# Substitutions in an antibody Fv against a DUF4258 protein

The target is a DUF4258 domain-containing protein from a Methanophagales archaeon.

Target sequence: MLTETIVDRFNREIRFTRERWDYIVSKRPIMSEYKNQFIDTIKEPELIKTSVYDPEVVLYYKHFKNILGGKYMVTVIKMNTDRFVLTGYISDRIKEGDVIWRKD

Starting Fv, numbered sequentially along each chain: VH: QVQLVQSGAEVKKPGSSVKVSCKASGYSFTGSIMNWVRQAPGQGLEWMGRIKPDDGDTDYNGKFKGRVTITADKSTSTAYMELSSLRSEDTAVYYCARLWLAIEAIAYWGQGTLVTVSS VL: DIVMTQTPLSLPVTPGEPASISCRSSKSVQKSRDMTLLYWYLQKPGQSPQLLIYQVSNRKSGVPDRFSGSGSGTDFTLKISRVEAEDVGVYYCAQGLELPWTFGGGTKVEIK

Predicted starting complex, target first:
Amino acid sequence: MLTETIVDRFNREIRFTRERWDYIVSKRPIMSEYKNQFIDTIKEPELIKTSVYDPEVVLYYKHFKNILGGKYMVTVIKMNTDRFVLTGYISDRIKEGDVIWRKD
Amino acid sequence: QVQLVQSGAEVKKPGSSVKVSCKASGYSFTGSIMNWVRQAPGQGLEWMGRIKPDDGDTDYNGKFKGRVTITADKSTSTAYMELSSLRSEDTAVYYCARLWLAIEAIAYWGQGTLVTVSS
Amino acid sequence: DIVMTQTPLSLPVTPGEPASISCRSSKSVQKSRDMTLLYWYLQKPGQSPQLLIYQVSNRKSGVPDRFSGSGSGTDFTLKISRVEAEDVGVYYCAQGLELPWTFGGGTKVEIK
């Protein structure tokens, strides 16, 4: 399986490869425990914000009580014509940026 | 910052062609979609077509089919719109405008290029 | 083509008063359950259009909170709670669901 696609809440196909996941885990080993939450954050985000540095980059956020006592999963997506997962991490906070979408 | 800089105003005779350029900076030109929209004096906005610079794929408004050609030069990050068989009613300001894919909106506009068609 | 019908065509306002602009599409512009591709643009005198509201109700960065968008189905509204002199210009609604993109006829907001 060389390529995997996740369909987000807005019916957009986001490319997410095994190689990309391995890279994310290599940089942040804790992520290996939370792949399901990473994918769920793409499918059912609670908040989507732009990056202040690159408007083609968006951050999908979802809070999980079972991540280190309650943390955000952050999935970083490049929203160009080849939509793809750029990176991901776990965080206590939500970065600055414009709100694209928020769950009610 | 996204910046779209268009070529200067042109005066053309009926039956001729015009080619307007739009140089993009501040984003990945090949990772985006460039639109062309025109506005006749005192009139509203009219979408003409778009290009995906990565592969050259285009879509045109059927009202202009056969007269509009949209192209892109990846090496210079420049899009072009050529309108042929010009008529006086083609007098308008022509805008290039970049799609912001995260919100699927035409969001970043060039300064506009006035094309005047008169005999 | 999806027809976008805007009313009123002209809207003279006194500064500090509210303004409301209506936009109706000839068919639904909803792409998904959470995404409706309805936009509002402002073209100030002598300027290019600028995106004001995206996807019905979201203000673009830098747009004052006196601007609000609402609506569903085929009926949409832009409201300005207190019009200021800098709000003068022509407002356009637009849809991006189907090509060609189509725009409303415009509403000229001016100070009376």
């Amino acid at each position: 399986m060389l390529t995997e696609t996740i369909v987000d809440r807005f019916n957009r196909e986001i490319r997410f490869t095994r190689e990309r996941w391995d890279y994310i885990v290599s940089k942040r080993p804790i992520m290996s425990e939370y792949k399901n939450q990473f994918i769920d954050t793409i499918k059912e985000p609670e908040l989507i914000k732009t990056s202040v540095y690159d408007p083609e980059v968006v951050l999908y956020y979802k809070h999980f009580k079972n991540i280190l006592g309650g943390k955000y999963m952050v999935t970083v997506i490049k929203m160009n014509t080849d939509r793809f997962v750029l990176t991901g991490y776990i965080s206590d906070r939500i970065k600055e940026g414009d709100v694209i979408w928020r769950k009610d | 910052q996204v910046q779209l800089v268009q070529s200067g105003a042109e005066v053309k005779k009926p039956g001729s062609s015009v080619k307007v350029s739009c140089k993009a900076s501040g984003y990945s030109f090949t990772g985006s979609i460039m639109n062309w929209v025109r506005q006749a004096p005192g009139q509203g906005l009219e979408w003409m077509g778009r290009i995906k610079p990565d592969d050259g794929d285009t879509d045109y408004n059927g009202k202009f089919k056969g007269r509009v050609t949209i192209t892109a030069d990846k090496s210079t990050s420049t899009a072009y719109m050529e309108l042929s068989s010009l008529r006086s009613e083609d007098t308008a300001v022509y805008y290039c405008a970049r799609l912001w894919l995260a919100i699927e909106a035409i969001a970043y506009w060039g300064q506009g290029t006035l094309v005047t068609v008169s005999s | 083509d999806i027809v976008m019908t805007q009313t009123p065509l002209s809207l003279p306002v006194t500064p500090g008063e509210p303004a409301s602009i209506s936009c109706r599409s000839s068919k639904s512009v909803q792409k998904s359950r959470d995404m409706t591709l309805l936009y509002w643009y402002l073209q100030k005198p002598g300027q290019s259009p600028q995106l004001l509201i995206y996807q019905v109700s979201n203000r673009k960065s830098g747009v004052p909170d006196r601007f609000s968008g609402s609506g569903s189905g085929t009926d949409f509204t832009l409201k300005i709670s207190r019009v200021e002199a800098e709000d003068v210009g022509v407002y356009y609604c637009a849809q991006g669901l189907e090509l060609p993109w189509t725009f409303g006829g415009g509403t000229k907001v001016e100070i009376k």

All structures here are predicted, and every binding outcome is computed from them rather than measured.

## VL Y54→F

The framework residue VL Y54 rests against target I100 and hydrogen-bonds to the backbone of target V99. With phenylalanine, predicted affinity is higher, and the variant becomes the parent for subsequent substitutions. The ring still meets I100 although the hydrogen bond is gone, suggesting that the hydroxyl does not repay the cost of shedding its water.

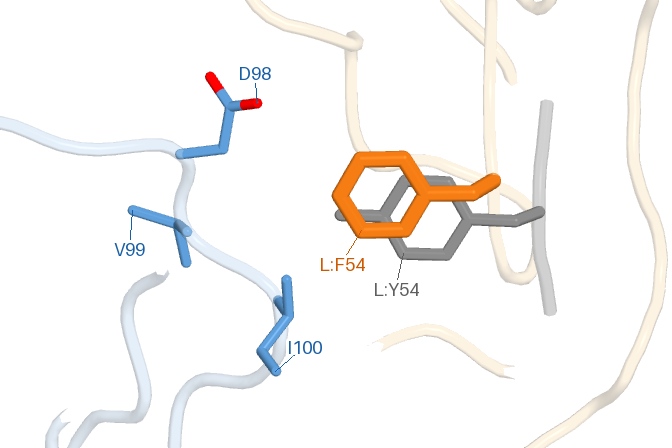
VL Y54→F beside target D98, V99 and I100, with the old side chain gray, the new one orange and target residues blue. Here and below, any dashes link polar atoms that lie close in one sampled model; the description keeps to bonds found in a majority of the models.

## VL F54→L

Leucine replaces the ring lying against target I100. Predicted binding is essentially unchanged, and the parent keeps phenylalanine. Leucine also contacts I100, while VL N58 gains a hydrogen bond to that residue's backbone and VL S61 bonds to target D98. Nonpolar contact here apparently need not be aromatic.

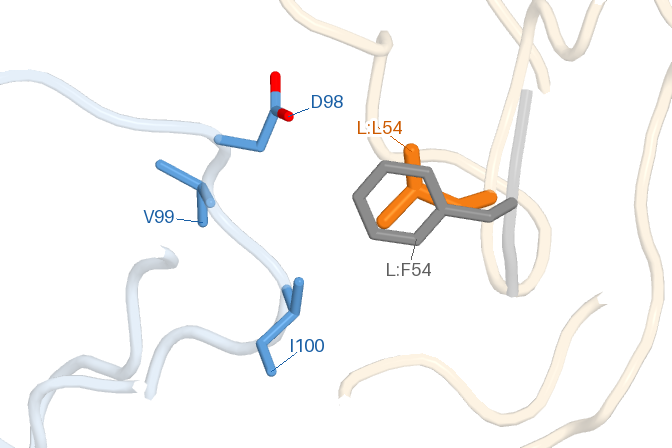
VL F54→L with target D98, V99 and I100.

## VL D34→K

In CDR-L1, VL D34 sits against target R9, F10 and W101, forming a salt bridge with R9 and a backbone hydrogen bond to W101. Lysine is predicted to impair binding severely. The variant cannot be placed reliably on the target, but reversing the charge beside R9 plausibly turns attraction into repulsion.

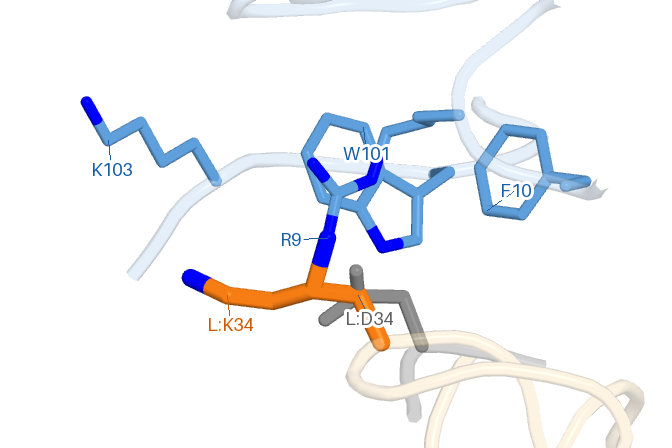
VL D34→K with target R9, F10, W101 and K103.

## VH K52→F

VH K52, in CDR-H2, touches target T81. The phenylalanine variant is predicted to bind more weakly. Its modelled position is too uncertain for contacts to explain the loss, though a rigid ring may fit less readily than flexible lysine.

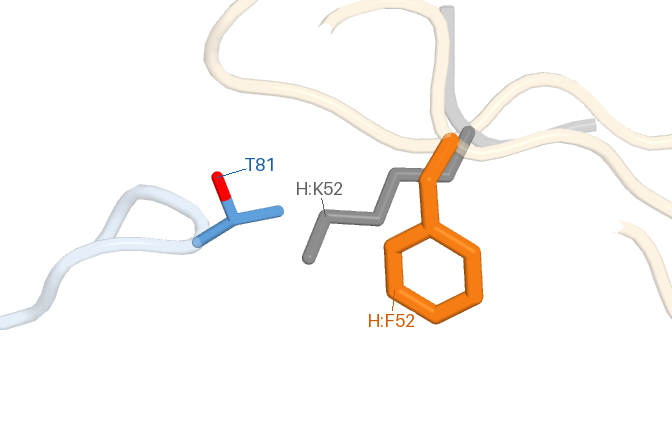
VH K52→F beside target T81.

## VH I33→M

VH I33 meets target T81 from CDR-H1. Methionine leaves predicted affinity about level and is not adopted. It makes no persistent contact with the target, so the isoleucine contact probably contributes little.

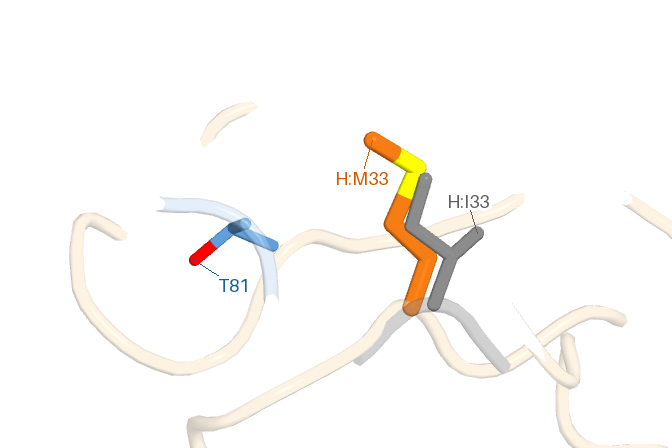
VH I33→M beside target T81.

## VH R98→K

In CDR-H3, VH R98 forms a salt bridge with target E56. Lysine is predicted to stabilize the complex and joins VL F54 in the parent. The bridge survives, the backbones of VH L101 and A102 now hydrogen-bond to E56, and VH L101 gains contact with target M79. The smaller charged group may let the loop settle more closely around the carboxylate.

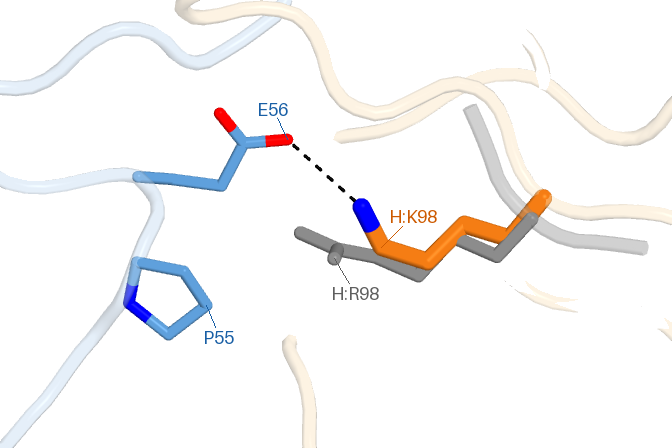
VH R98→K with target P55 and E56.

## VH A102→L

VH A102 nestles against target M79, and its backbone hydrogen-bonds to target R12 and E56. Leucine brings a large predicted loss. It reaches target E56, V58, M79 and I100, but the backbone bonds disappear, as do the bond from VH L101 to E56 and the contact of VH W100 with target P55. The added bulk seems to push the loop out of position.

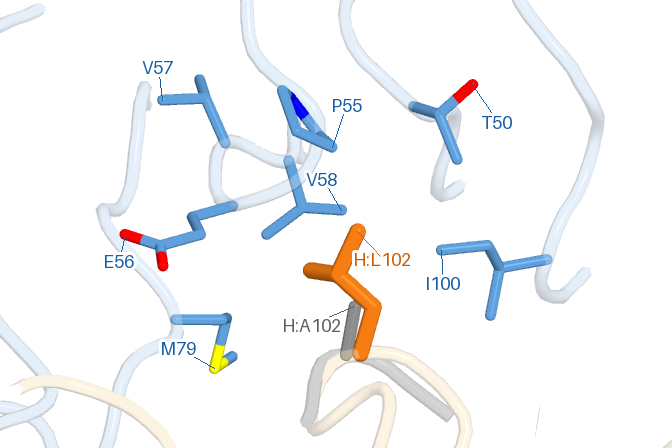
VH A102→L among target P55, E56, V58, M79 and I100.

## VL F54→R

Arginine takes the place of the phenylalanine against target I100. Predicted affinity is far lower. The new side chain hydrogen-bonds to the I100 backbone but gives up the nonpolar contact. Together with tyrosine and leucine, this suggests that the site rewards hydrophobic packing over polar bonding.

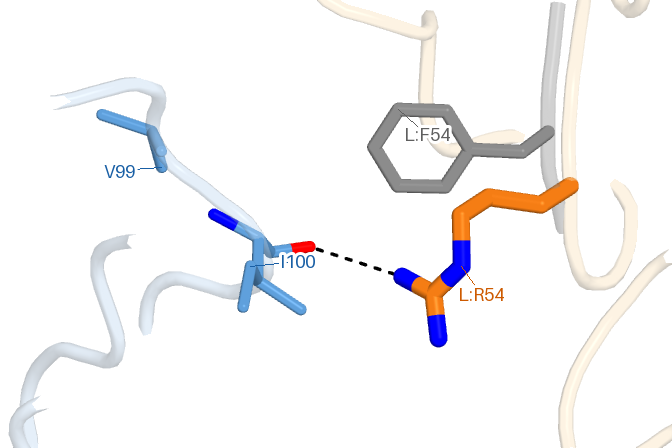
VL F54→R with target V99 and I100.

## VL N58→T

VL N58, in CDR-L2, only grazes target I100. The threonine variant is predicted to bind more tightly and becomes the parent, retaining VL F54 and VH K98. Threonine brushes target V99 and I100, and VH W100 gains contact with target E56. Such light local contacts do not explain the gain, which may be indirect.

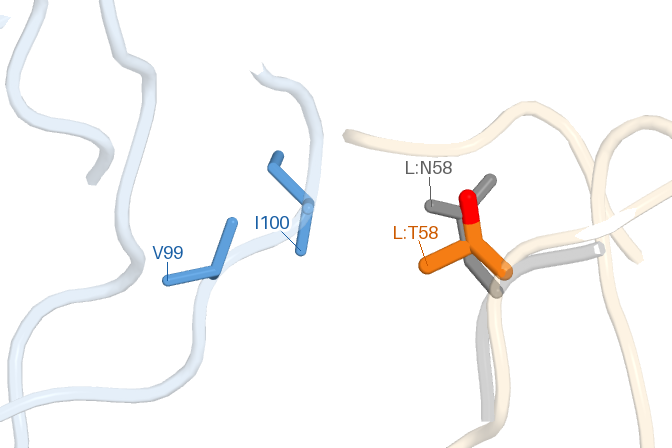
VL N58→T with target V99 and I100.

## VH W100→R

VH W100, in CDR-H3, lies against target P55 and E56 and hydrogen-bonds to the P55 backbone. Arginine makes little predicted difference, so tryptophan stays. The E56 contact lapses, but both the packing and the bond at P55 persist. Another long side chain bearing a hydrogen-bond donor can apparently do the same job.

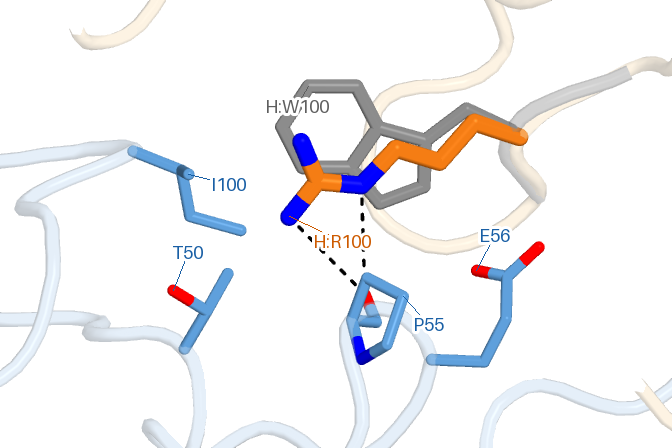
VH W100→R with target T50, P55, E56 and I100.

## VH L101→I

VH L101 contacts target M79, N80 and T81, while its backbone bonds to target E56. The change to isoleucine is predicted to be roughly neutral, and the parent keeps leucine. All these interactions remain, with added packing against E56. At equal size, the position of the branch seems to matter little.

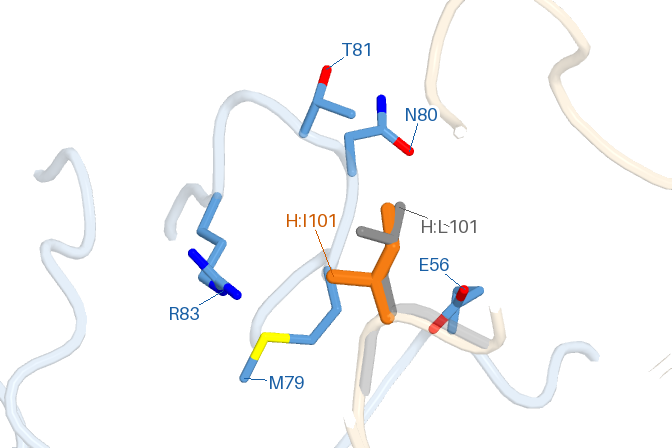
VH L101→I with target E56, M79, N80 and T81.

## VH L101→V

Valine shortens the side chain that spans target M79, N80 and T81. The substitution is predicted to destabilize the complex. Valine still meets M79 and N80 but loses T81 and the backbone bond to target E56. Among other changes, a salt bridge between VH E104 and target R12 disappears. Since isoleucine is also β-branched, insufficient reach is a likelier cause than branching.

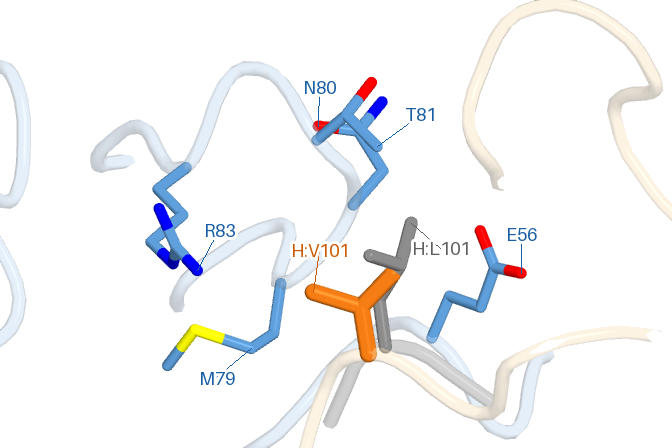
VH L101→V with target E56, M79, N80 and T81.

## VH W100→V

Valine replaces the indole that covers target P55 and E56 and bonds to the P55 backbone. Binding is predicted to be much weaker. Valine scarcely reaches P55, the backbones of VH L101 and A102 release E56, and VH E104 loses its bridge to target R12. Unlike arginine, valine offers neither length nor a side-chain donor, and the neighbouring interactions may depend on that support.

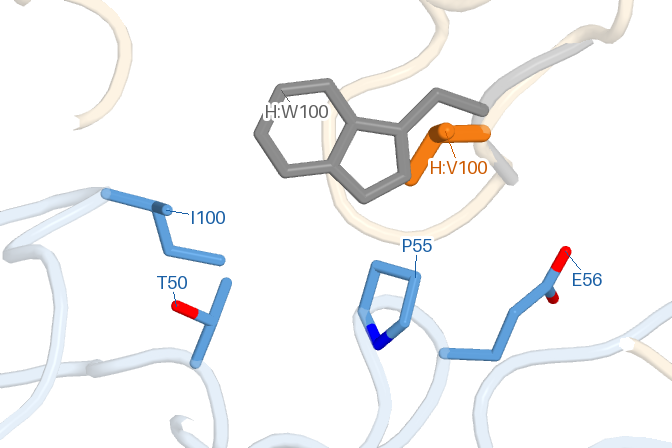
VH W100→V with target T50, P55, E56 and I100.

## VH G31→N

VH G31, in CDR-H1, is hydrogen-bonded to target T81, backbone to backbone. With asparagine, predicted affinity is lower. The residue keeps that link, adds backbone bonding to T81 and touches target N80, yet VH W100, L101 and A102 lose their interactions with target E56. Accommodating a side chain here may shift CDR-H3, at a cost exceeding the local benefit.

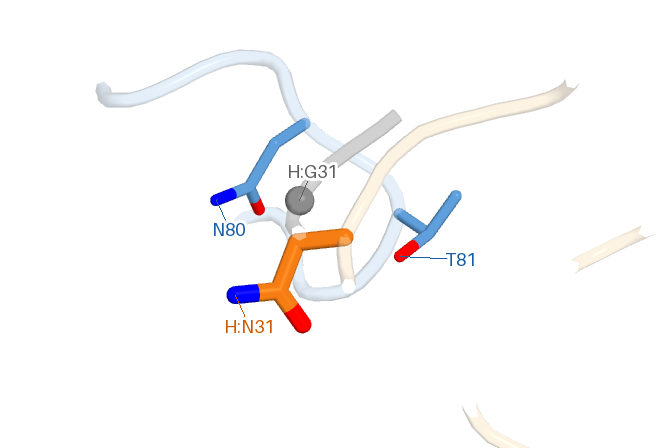
VH G31→N with target N80 and T81.

## VH A102→M

Methionine replaces the alanine that touches target M79 and bonds through its backbone to target R12 and E56. This is predicted to destabilize the complex strongly. Like leucine, methionine contacts target E56, V58, M79 and I100. The R12 bond survives, but the backbone bonds from VH positions 101 and 102 to E56 do not. Even a flexible side chain appears too large for this space.

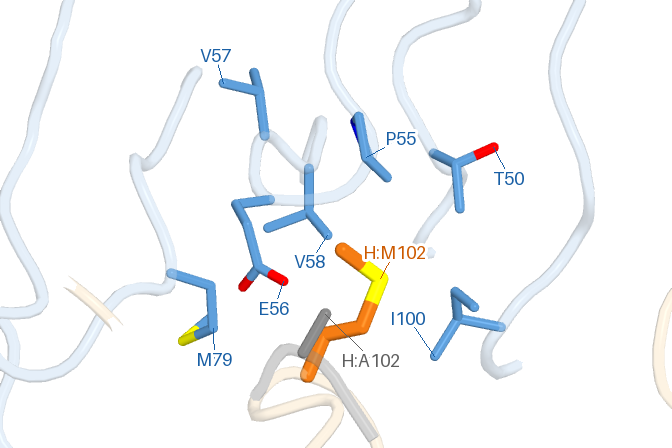
VH A102→M among target P55, E56, V58, M79 and I100.

## VL M35→D

VL M35, in CDR-L1, leans on the ring of target F10. Aspartate gives a predicted loss. It still touches F10, but VL S32 no longer does, and the bridge from VH E104 to target R12 breaks. A carboxylate is probably a poorer partner for the ring than nonpolar methionine.

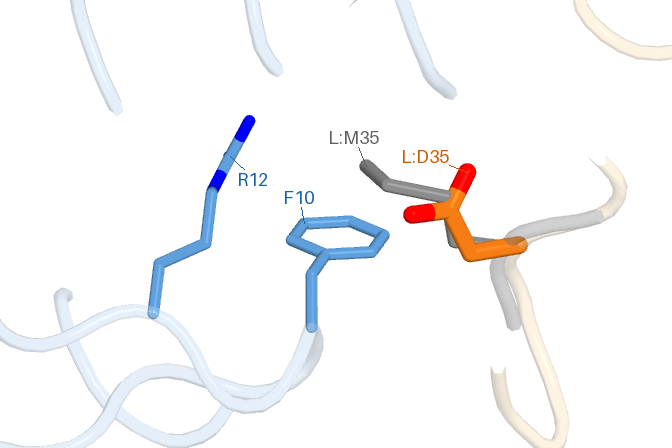
VL M35→D with target F10 and R12.

## VL M35→R

The same methionine against target F10 now becomes arginine. The substitution is predicted to impair binding. Arginine maintains the F10 contact but places positive charge near target R12, which loses its bridge to VH E104. Repulsion may contribute, although the losses with either charge point to a preference for a neutral, hydrophobic residue.

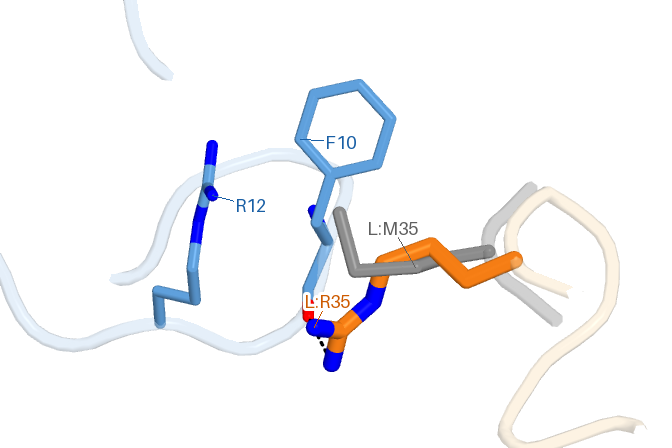
VL M35→R with target F10 and R12.

## VH K98→Q

Glutamine replaces the lysine that pairs with target E56. The predicted loss is large. Glutamine finds no lasting target contact, VH W100 no longer lies against target P55 and E56, and VH L101 loses its backbone bond to E56. Positive charge, which both lysine and arginine supply, seems to anchor this loop.

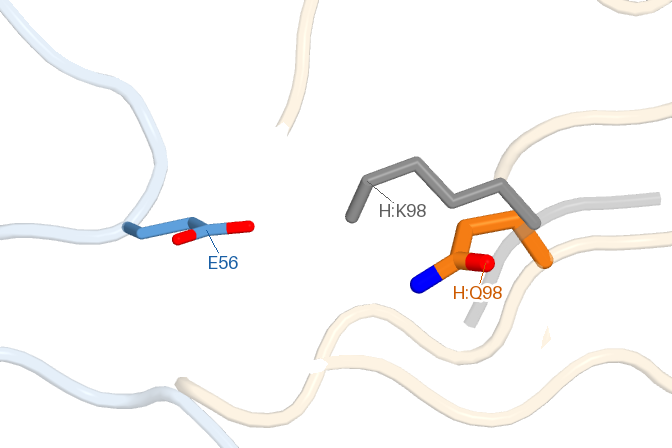
VH K98→Q beside target E56.

## VH R98→K + VL Y54→F + VL N58→T

The best design carries these three substitutions and is predicted to bind far more tightly than the starting Fv, through a confidently modelled interface.

Final Fv: VH: QVQLVQSGAEVKKPGSSVKVSCKASGYSFTGSIMNWVRQAPGQGLEWMGRIKPDDGDTDYNGKFKGRVTITADKSTSTAYMELSSLRSEDTAVYYCAKLWLAIEAIAYWGQGTLVTVSS VL: DIVMTQTPLSLPVTPGEPASISCRSSKSVQKSRDMTLLYWYLQKPGQSPQLLIFQVSTRKSGVPDRFSGSGSGTDFTLKISRVEAEDVGVYYCAQGLELPWTFGGGTKVEIK

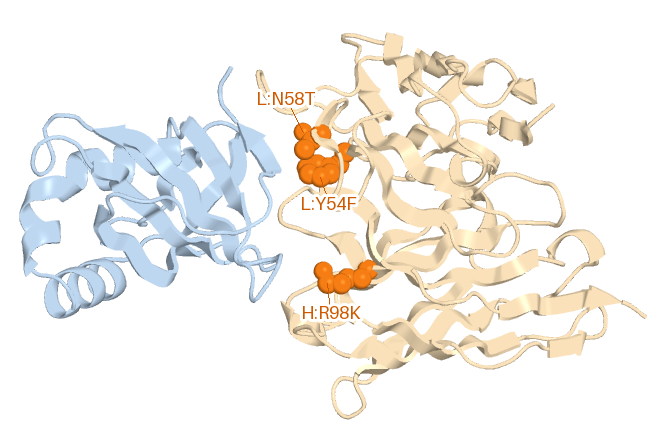
The final complex, with the target pale blue, the Fv pale orange and the side chains of VH R98→K + VL Y54→F + VL N58→T as orange spheres.

## What the target wants from a binder

The predictions favor a CDR-H3 fitted closely around target E56. This calls for a positive charge at VH 98, preferably lysine, and a long hydrogen-bond donor at VH 100, either tryptophan or arginine. Leucine or isoleucine suits VH 101, against target M79 to T81, and small alanine suits VH 102. Glycine is preferred to asparagine at VH 31 and lysine to phenylalanine at VH 52, while VH 33 accepts isoleucine or methionine.

In VL, the predictions favor aspartate at 34 opposite target R9, methionine at 35 against target F10, and phenylalanine or leucine at 54 against target I100. Threonine is preferred at VL 58, for less clear reasons.

They disfavor bulk at VH 102, shortening at VH 100 or 101, charge at VL 35 or 54, and loss of the complementary charges at VH 98 and VL 34. Added contacts bring no predicted benefit when they come at the expense of the backbone hydrogen bonds from CDR-H3 to target E56.